Shaping a minibinder against a VapC toxin

The target is a VapC family toxin from a type II toxin-antitoxin system of Cyanophyceae. Its site is a mostly helical surface, with hydrophobic side chains bordered by charges and loops.

Target sequence: MYLLDTNHCSALIFGDSLIIDHAKSAGESNLAISVVTEGELLYMAENSQKIADNLRIIEDFIADISIYDINDSVSHIYAKLKAKIMDKFAPKERNKRRKTKITDLGIGENDLWIAATAIENNLIVVSRDSDFQKIKQAWDFSLENWHINE

Our starting design is a helical binder of 82 residues: SPGNYTPSQIRLVMLLARVLIRLFRHYIANEPSEEVVRQAEAARADVEEVLQEELTPEQRAELESQRKTLGELVEAAKRAIQ

The two are predicted to dock like this:
Amino acid sequence: MYLLDTNHCSALIFGDSLIIDHAKSAGESNLAISVVTEGELLYMAENSQKIADNLRIIEDFIADISIYDINDSVSHIYAKLKAKIMDKFAPKERNKRRKTKITDLGIGENDLWIAATAIENNLIVVSRDSDFQKIKQAWDFSLENWHINE
Amino acid sequence: SPGNYTPSQIRLVMLLARVLIRLFRHYIANEPSEEVVRQAEAARADVEEVLQEELTPEQRAELESQRKTLGELVEAAKRAIQ
């Protein structure tokens, strides 16, 4: 089961041939997004010049793929993951560590939730964001980038 | 030839064709380009390939409709960039 990021979903929707070929190999039943990615896709439509048209496109795309919610189990993984990231990358000095936010380490909160969703549900994250490479150093999870030709 | 696609892969081609048809109608009407022509041709080729598979009557009806619509959109897209 592949957990697609917003960039890969956009590439599929706009007809990128390399990303489409990867998706065709995976098949519909093996594609998913998190509720976080769903929100980002819907926001892209809401923030566009053609809101109604773009909402229909996004809704057609997500109608038949799996959507993973943030539940209690994902929240427990998120907390453990965040602690591991802080242990690995935050300053060792107690006062500086207390002031360090995850975003100060170059990791978006949305990407942290997506990674926690993938860890809890044993999913393969599909992204080219460097955030996931950094997260993976703290907690190993399956990560692919469909923008590269392999 | 039959057997090149799993049932899940057939459904993905149908899903993407549905999404791409809406996208192409939007861009042909508002922002036509050679890229839209290329993408419409690629989408039609995918649908034509899947039509060679073992399909339910419902799947065949949808894919045949998608092939016809994509053919019309390719021609409309070409006209829009002339």

The binder's first helix runs from the target loop around E28 toward target F14 and K50. Every structure and outcome here is a computed estimate rather than a measurement. Edited positions always belong to the binder, and each mutant is built on the running best, initially the starting design.

Take L to Y at position 12, where leucine nestles among target A23, K24, G27, E28 and L31. Should we consider this a downgrade?

Result: Yes, a predicted downgrade, so leucine stays. No reliable pose emerges; the aromatic ring may be too bulky for this niche.

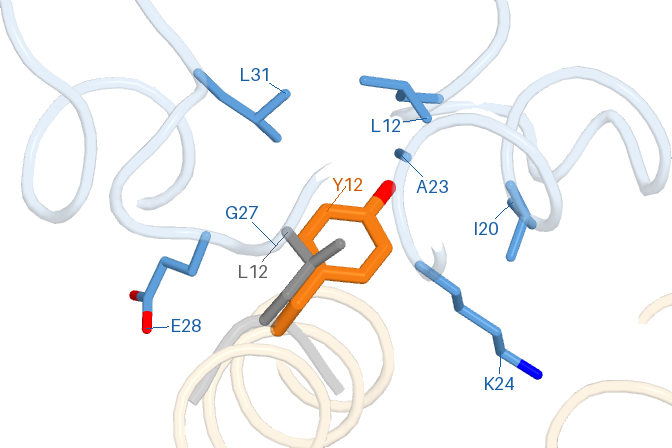
L to Y at position 12 beside target A23, K24, E28 and L31, with the old side chain gray, the new orange and target residues blue. In every panel, a dashed line is a polar contact in that particular model; the text goes by what most predictions agree on, which may be fewer bonds.

Now combine S to F at position 8 with Q to M at position 9. Serine hydrogen-bonds to target E28 and S29, glutamine to the backbone of target K24 and S25. Which is predicted to bind more tightly, mutant or running best?

Result: The running best. The mutant cannot be placed confidently. Losing polar side chains beside exposed backbone is a plausible cause, though we cannot separate the edits.

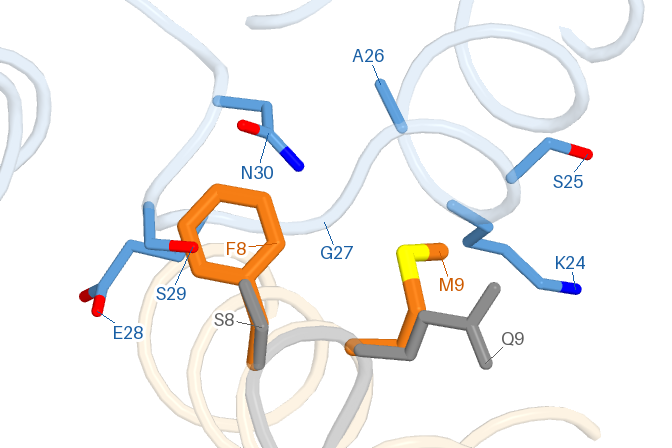
S to F at position 8 and Q to M at position 9, laid onto the earlier pose beside target K24 through N30.

Consider L to A at position 20, where leucine only grazes target L12, I13 and G15. Would you keep it or drop it?

Result: Keep it; predicted binding improves greatly, and this becomes the running best. Alanine makes no lasting contact, so new interactions don't explain the gain. Perhaps less bulk lets the helix settle better.

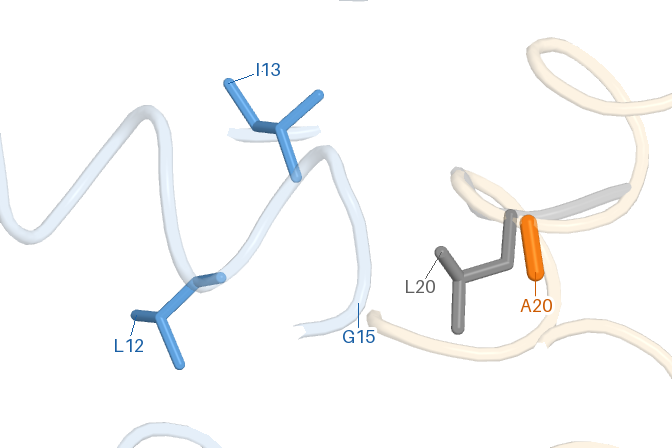
L to A at position 20, with target L12, I13 and G15.

Glutamine still bonds to the backbone of target K24 and S25. How does Q to W at position 9 alter recognition of the target?

Result: Predicted recognition worsens sharply, and the pose becomes uncertain. Tryptophan probably cannot reproduce the slender amide's hydrogen bonds.

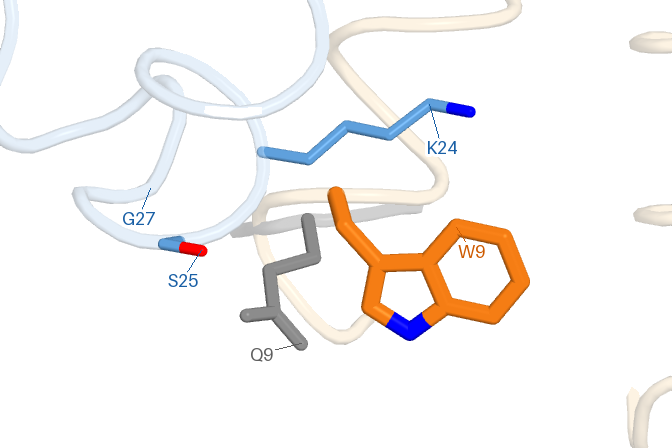
Q to W at position 9, with target K24, S25 and G27.

Try R to S at position 22. Arginine forms a salt bridge with target D60 and lies against target I57 and the similarly charged R56. Is this a downgrade?

Result: No, essentially a lateral move in the prediction, and arginine stays. Serine hydrogen-bonds to target D60, while binder Y27 and Q39 lose target F14. Relief from repulsion may offset the lost contacts.

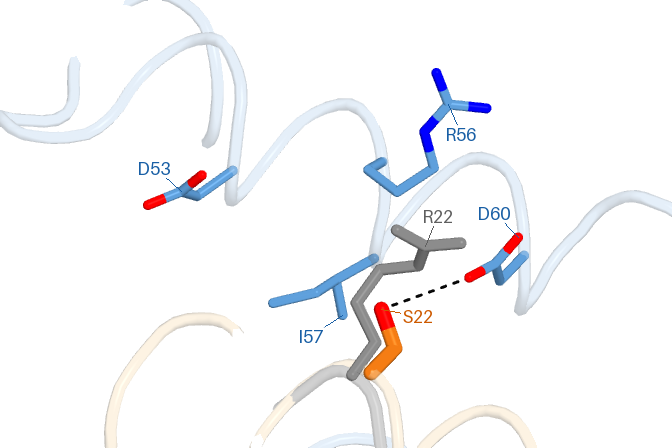
R to S at position 22, with target R56, I57 and D60.

Pair Q to S at position 9 with D to E at position 46. Glutamine holds the backbone of target K24 and S25; aspartate, on the second helix, salt-bridges to that lysine. Which design should bind more tightly?

Result: The running best is expected to. Glutamate preserves the bridge, but serine merely brushes target K24. Its shorter reach may be responsible, although neither edit is isolated.

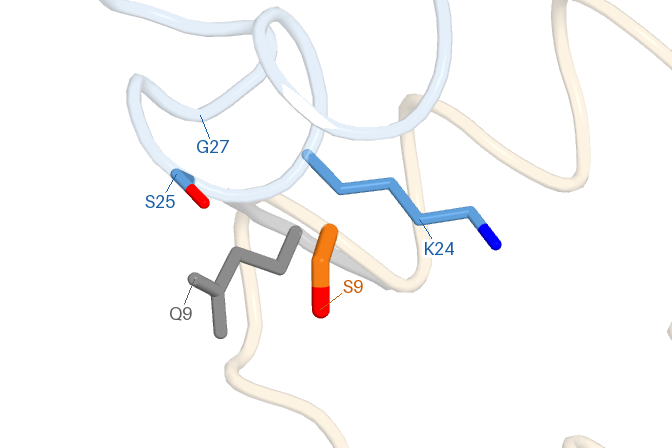
Q to S at position 9, with target K24, S25 and G27.

Return to R to S at position 22, adding E to D at position 31. Arginine meets target R56, I57 and D60; the loop glutamate has no stable target partner. Keep or drop?

Result: Either way; predicted binding hardly shifts, and the running best stands. Serine touches target I57 and hydrogen-bonds to target D60, again suggesting that this salt bridge is dispensable.

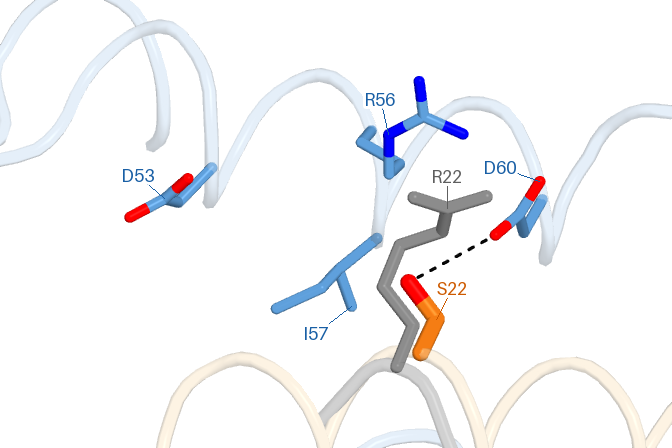
R to S at position 22, with target D53, R56, I57 and D60.

Take L to E at position 12 with R to K at position 22. Leucine rests against target A23, K24, G27 and E28, while arginine pairs with target D60. What happens to recognition?

Result: It is predicted to worsen greatly, with no dependable pose. Lysine conserves the charge, so suspicion falls, without proof, on placing an acid in a snug niche beside target E28.

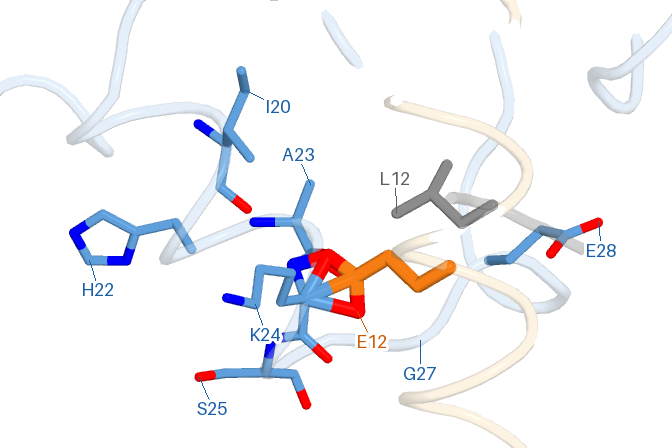
L to E at position 12, with target A23, K24, G27 and E28.

Consider V to E at position 13 with R to Q at position 22. Valine skims target K24; arginine contacts target R56, I57 and D60. Would you call this a downgrade?

Result: Yes, a large predicted downgrade, although glutamate gains a salt bridge to target K24 and glutamine hydrogen-bonds to target D60. Binder S8 and Q9 lose bonds to the target backbone, which may outweigh the new charge pair.

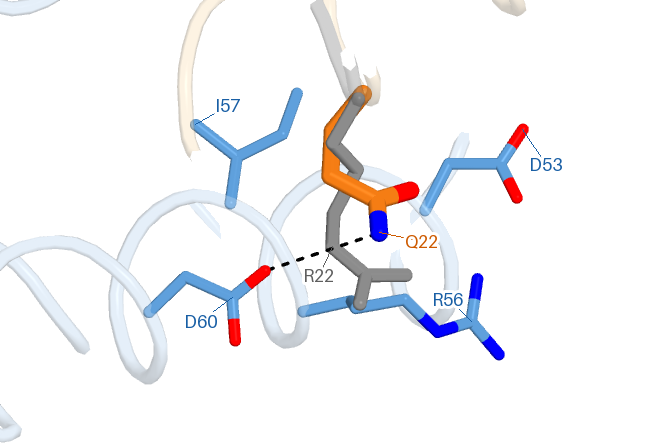
R to Q at position 22, with target R56, I57 and D60.

Now try S to R at position 8 and Q to D at position 9, replacing hydrogen-bond partners of target K24, S25, E28 and S29. Which should hold tighter, mutant or running best?

Result: The running best, by a wide predicted margin. The mutant's placement is unresolved; these charged side chains probably fit the backbone's bonding geometry poorly.

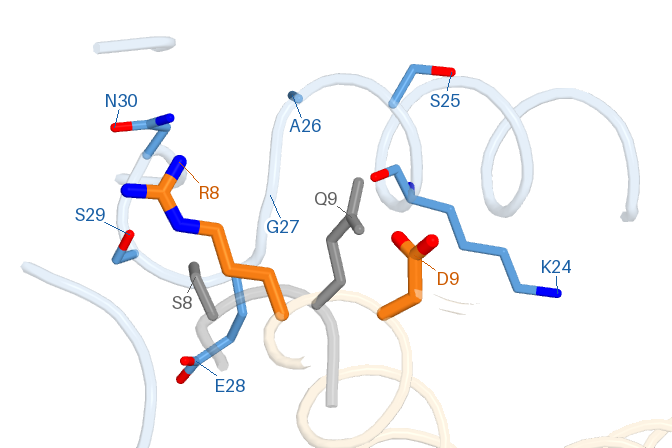
S to R at position 8 and Q to D at position 9, with target K24 through N30.

Combine L to M at position 12 with L to I at position 15. The former leucine touches target A23, K24, G27 and E28, the latter target F61. Would you keep this mutant?

Result: Keep it; modelled binding improves, and both edits carry forward. Methionine contacts target G27, E28 and now L31, while isoleucine meets target E28 and D64. A flexible nonpolar chain may suit the niche at position 12, but credit belongs to the pair.

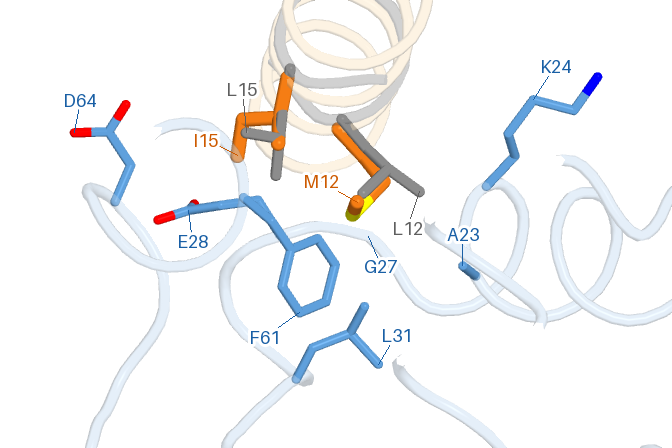
L to M at position 12 and L to I at position 15, with target E28, L31, F61 and D64.

Take R to K at position 18 and L to R at position 23. The original arginine engages target D60 and D64; leucine leans on target F14. How does recognition change?

Result: Predicted recognition improves, so both join the running best. Lysine retains the salt bridge to target D64. The new arginine keeps target F14 and hydrogen-bonds to the backbone of target I13, a dual role that may contribute to the joint gain.

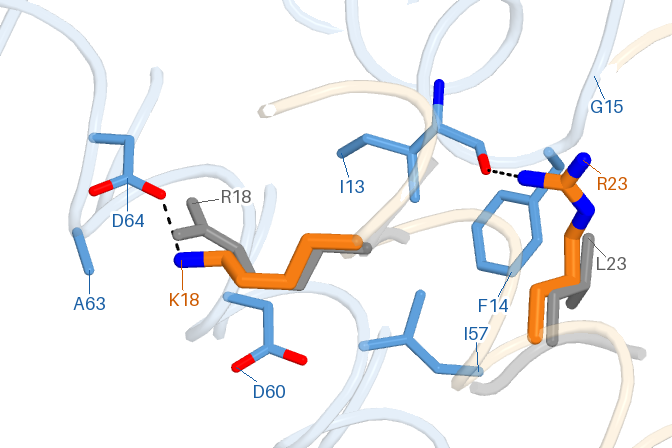
R to K at position 18 and L to R at position 23, with target I13, F14, D60 and D64.

Consider A to G at position 20, R to S at position 22, H to M at position 26 and A to E at position 76. Neither alanine steadily touches the target. Arginine meets target R56, I57 and D60; histidine touches target K50 and hydrogen-bonds to target D53. Is this a downgrade?

Result: No, a predicted upgrade, and all four carry forward. Methionine spans target K50, D53 and I57, serine grazes target I57 and D60, and glycine and glutamate find no steady partner. Less crowding or repulsion might help, but no edit earns individual credit.

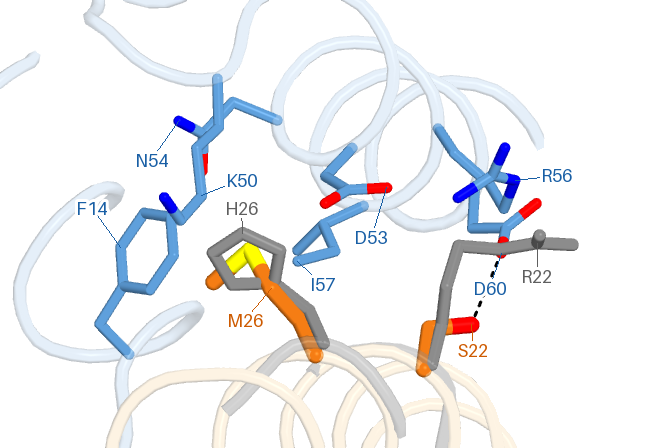
H to M at position 26 and R to S at position 22, with target K50, D53, I57 and D60.

Pair V to L at position 13 with R to D at position 23. Valine contacts target K24, and arginine target I13 and F14. Which design should bind more tightly?

Result: The running best is strongly favored in the prediction. The mutant lacks a trustworthy pose. Aspartate cannot donate arginine's hydrogen bond, a possible cause, though leucine may also crowd its neighbors.

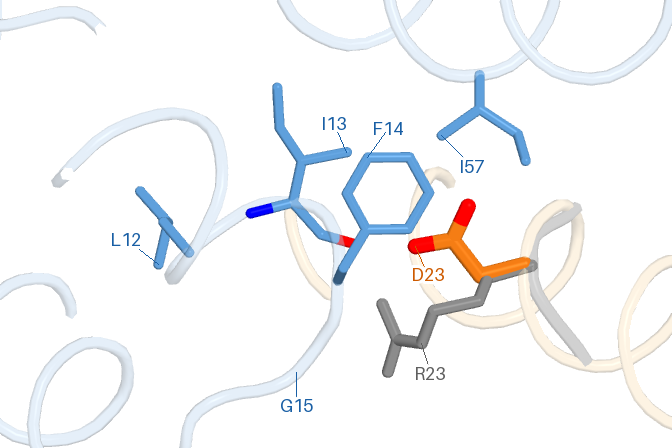
R to D at position 23, laid onto the earlier pose beside target I13, F14 and G15.

Try M to H at position 26 with Q to G at position 52. Methionine lies along target K50, D53 and I57; glutamine, on the second helix, has no regular target contact. Keep or drop?

Result: Either way; computed binding is about level, and the running best stands. Histidine covers the same residues and hydrogen-bonds to target D53, suggesting that either side chain serves here.

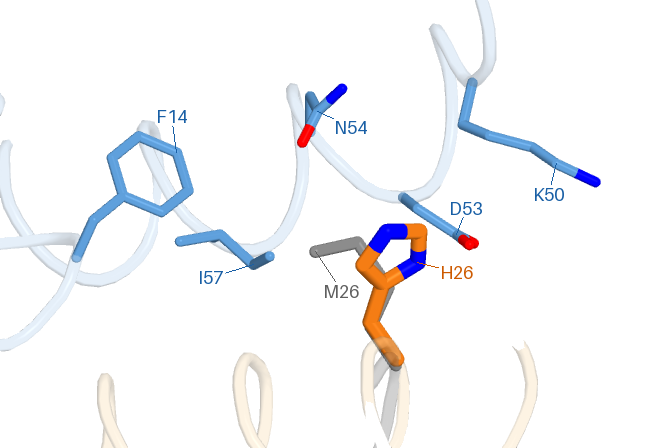
M to H at position 26, with target K50, D53 and I57.

Take E to D at position 31, in a loop, and E to R at position 41, on the second helix. Neither glutamate consistently reaches the target. How is recognition altered?

Result: Predicted recognition is essentially unchanged, presumably because neither replacement engages the target either. Neither is carried forward.

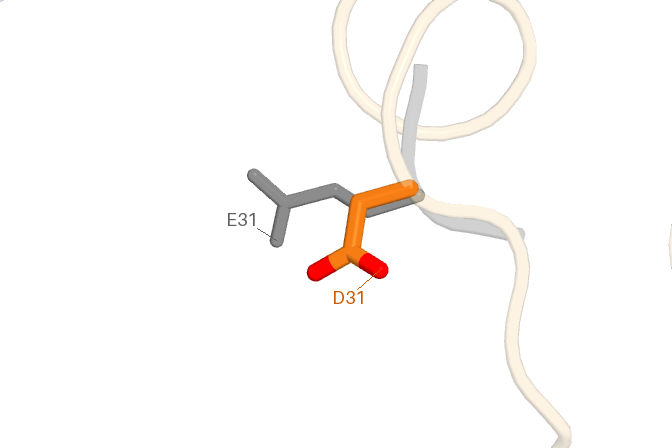
E to D at position 31, with no target residue near enough to draw.

The overall best is the running best established by the four-edit mutant, predicted to bind far better than the start: SPGNYTPSQIRMVMILAKVGISRFRMYIANEPSEEVVRQAEAARADVEEVLQEELTPEQRAELESQRKTLGELVEEAKRAIQ

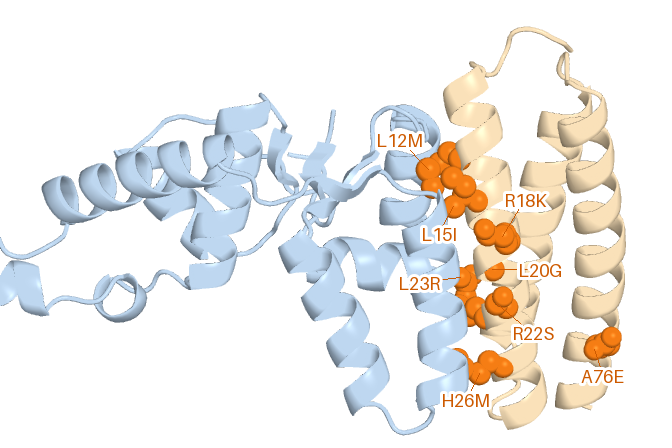
The final complex, target pale blue and binder pale orange, with side chains that differ from the start as orange spheres.

What, then, does this target want? The predictions favor binder S8 and Q9 hydrogen-bonding to the target backbone, followed by nonpolar M12, V13, I15, L16 and V19, and a small residue at position 20. Binder R11, K18 and D46 complement target E28, D64 and K24, respectively. Position 23 suits a long hydrogen-bond donor that can lie against target F14, while position 22 accepts arginine or serine, and position 26 methionine or histidine.

The predictions disfavor tryptophan at position 9, tyrosine at 12 and leucine at 20. With less certainty, since the edits come paired, they also discourage other replacements at positions 8 and 9, and acids at 12, 13 or 23, even where a new salt bridge is on offer.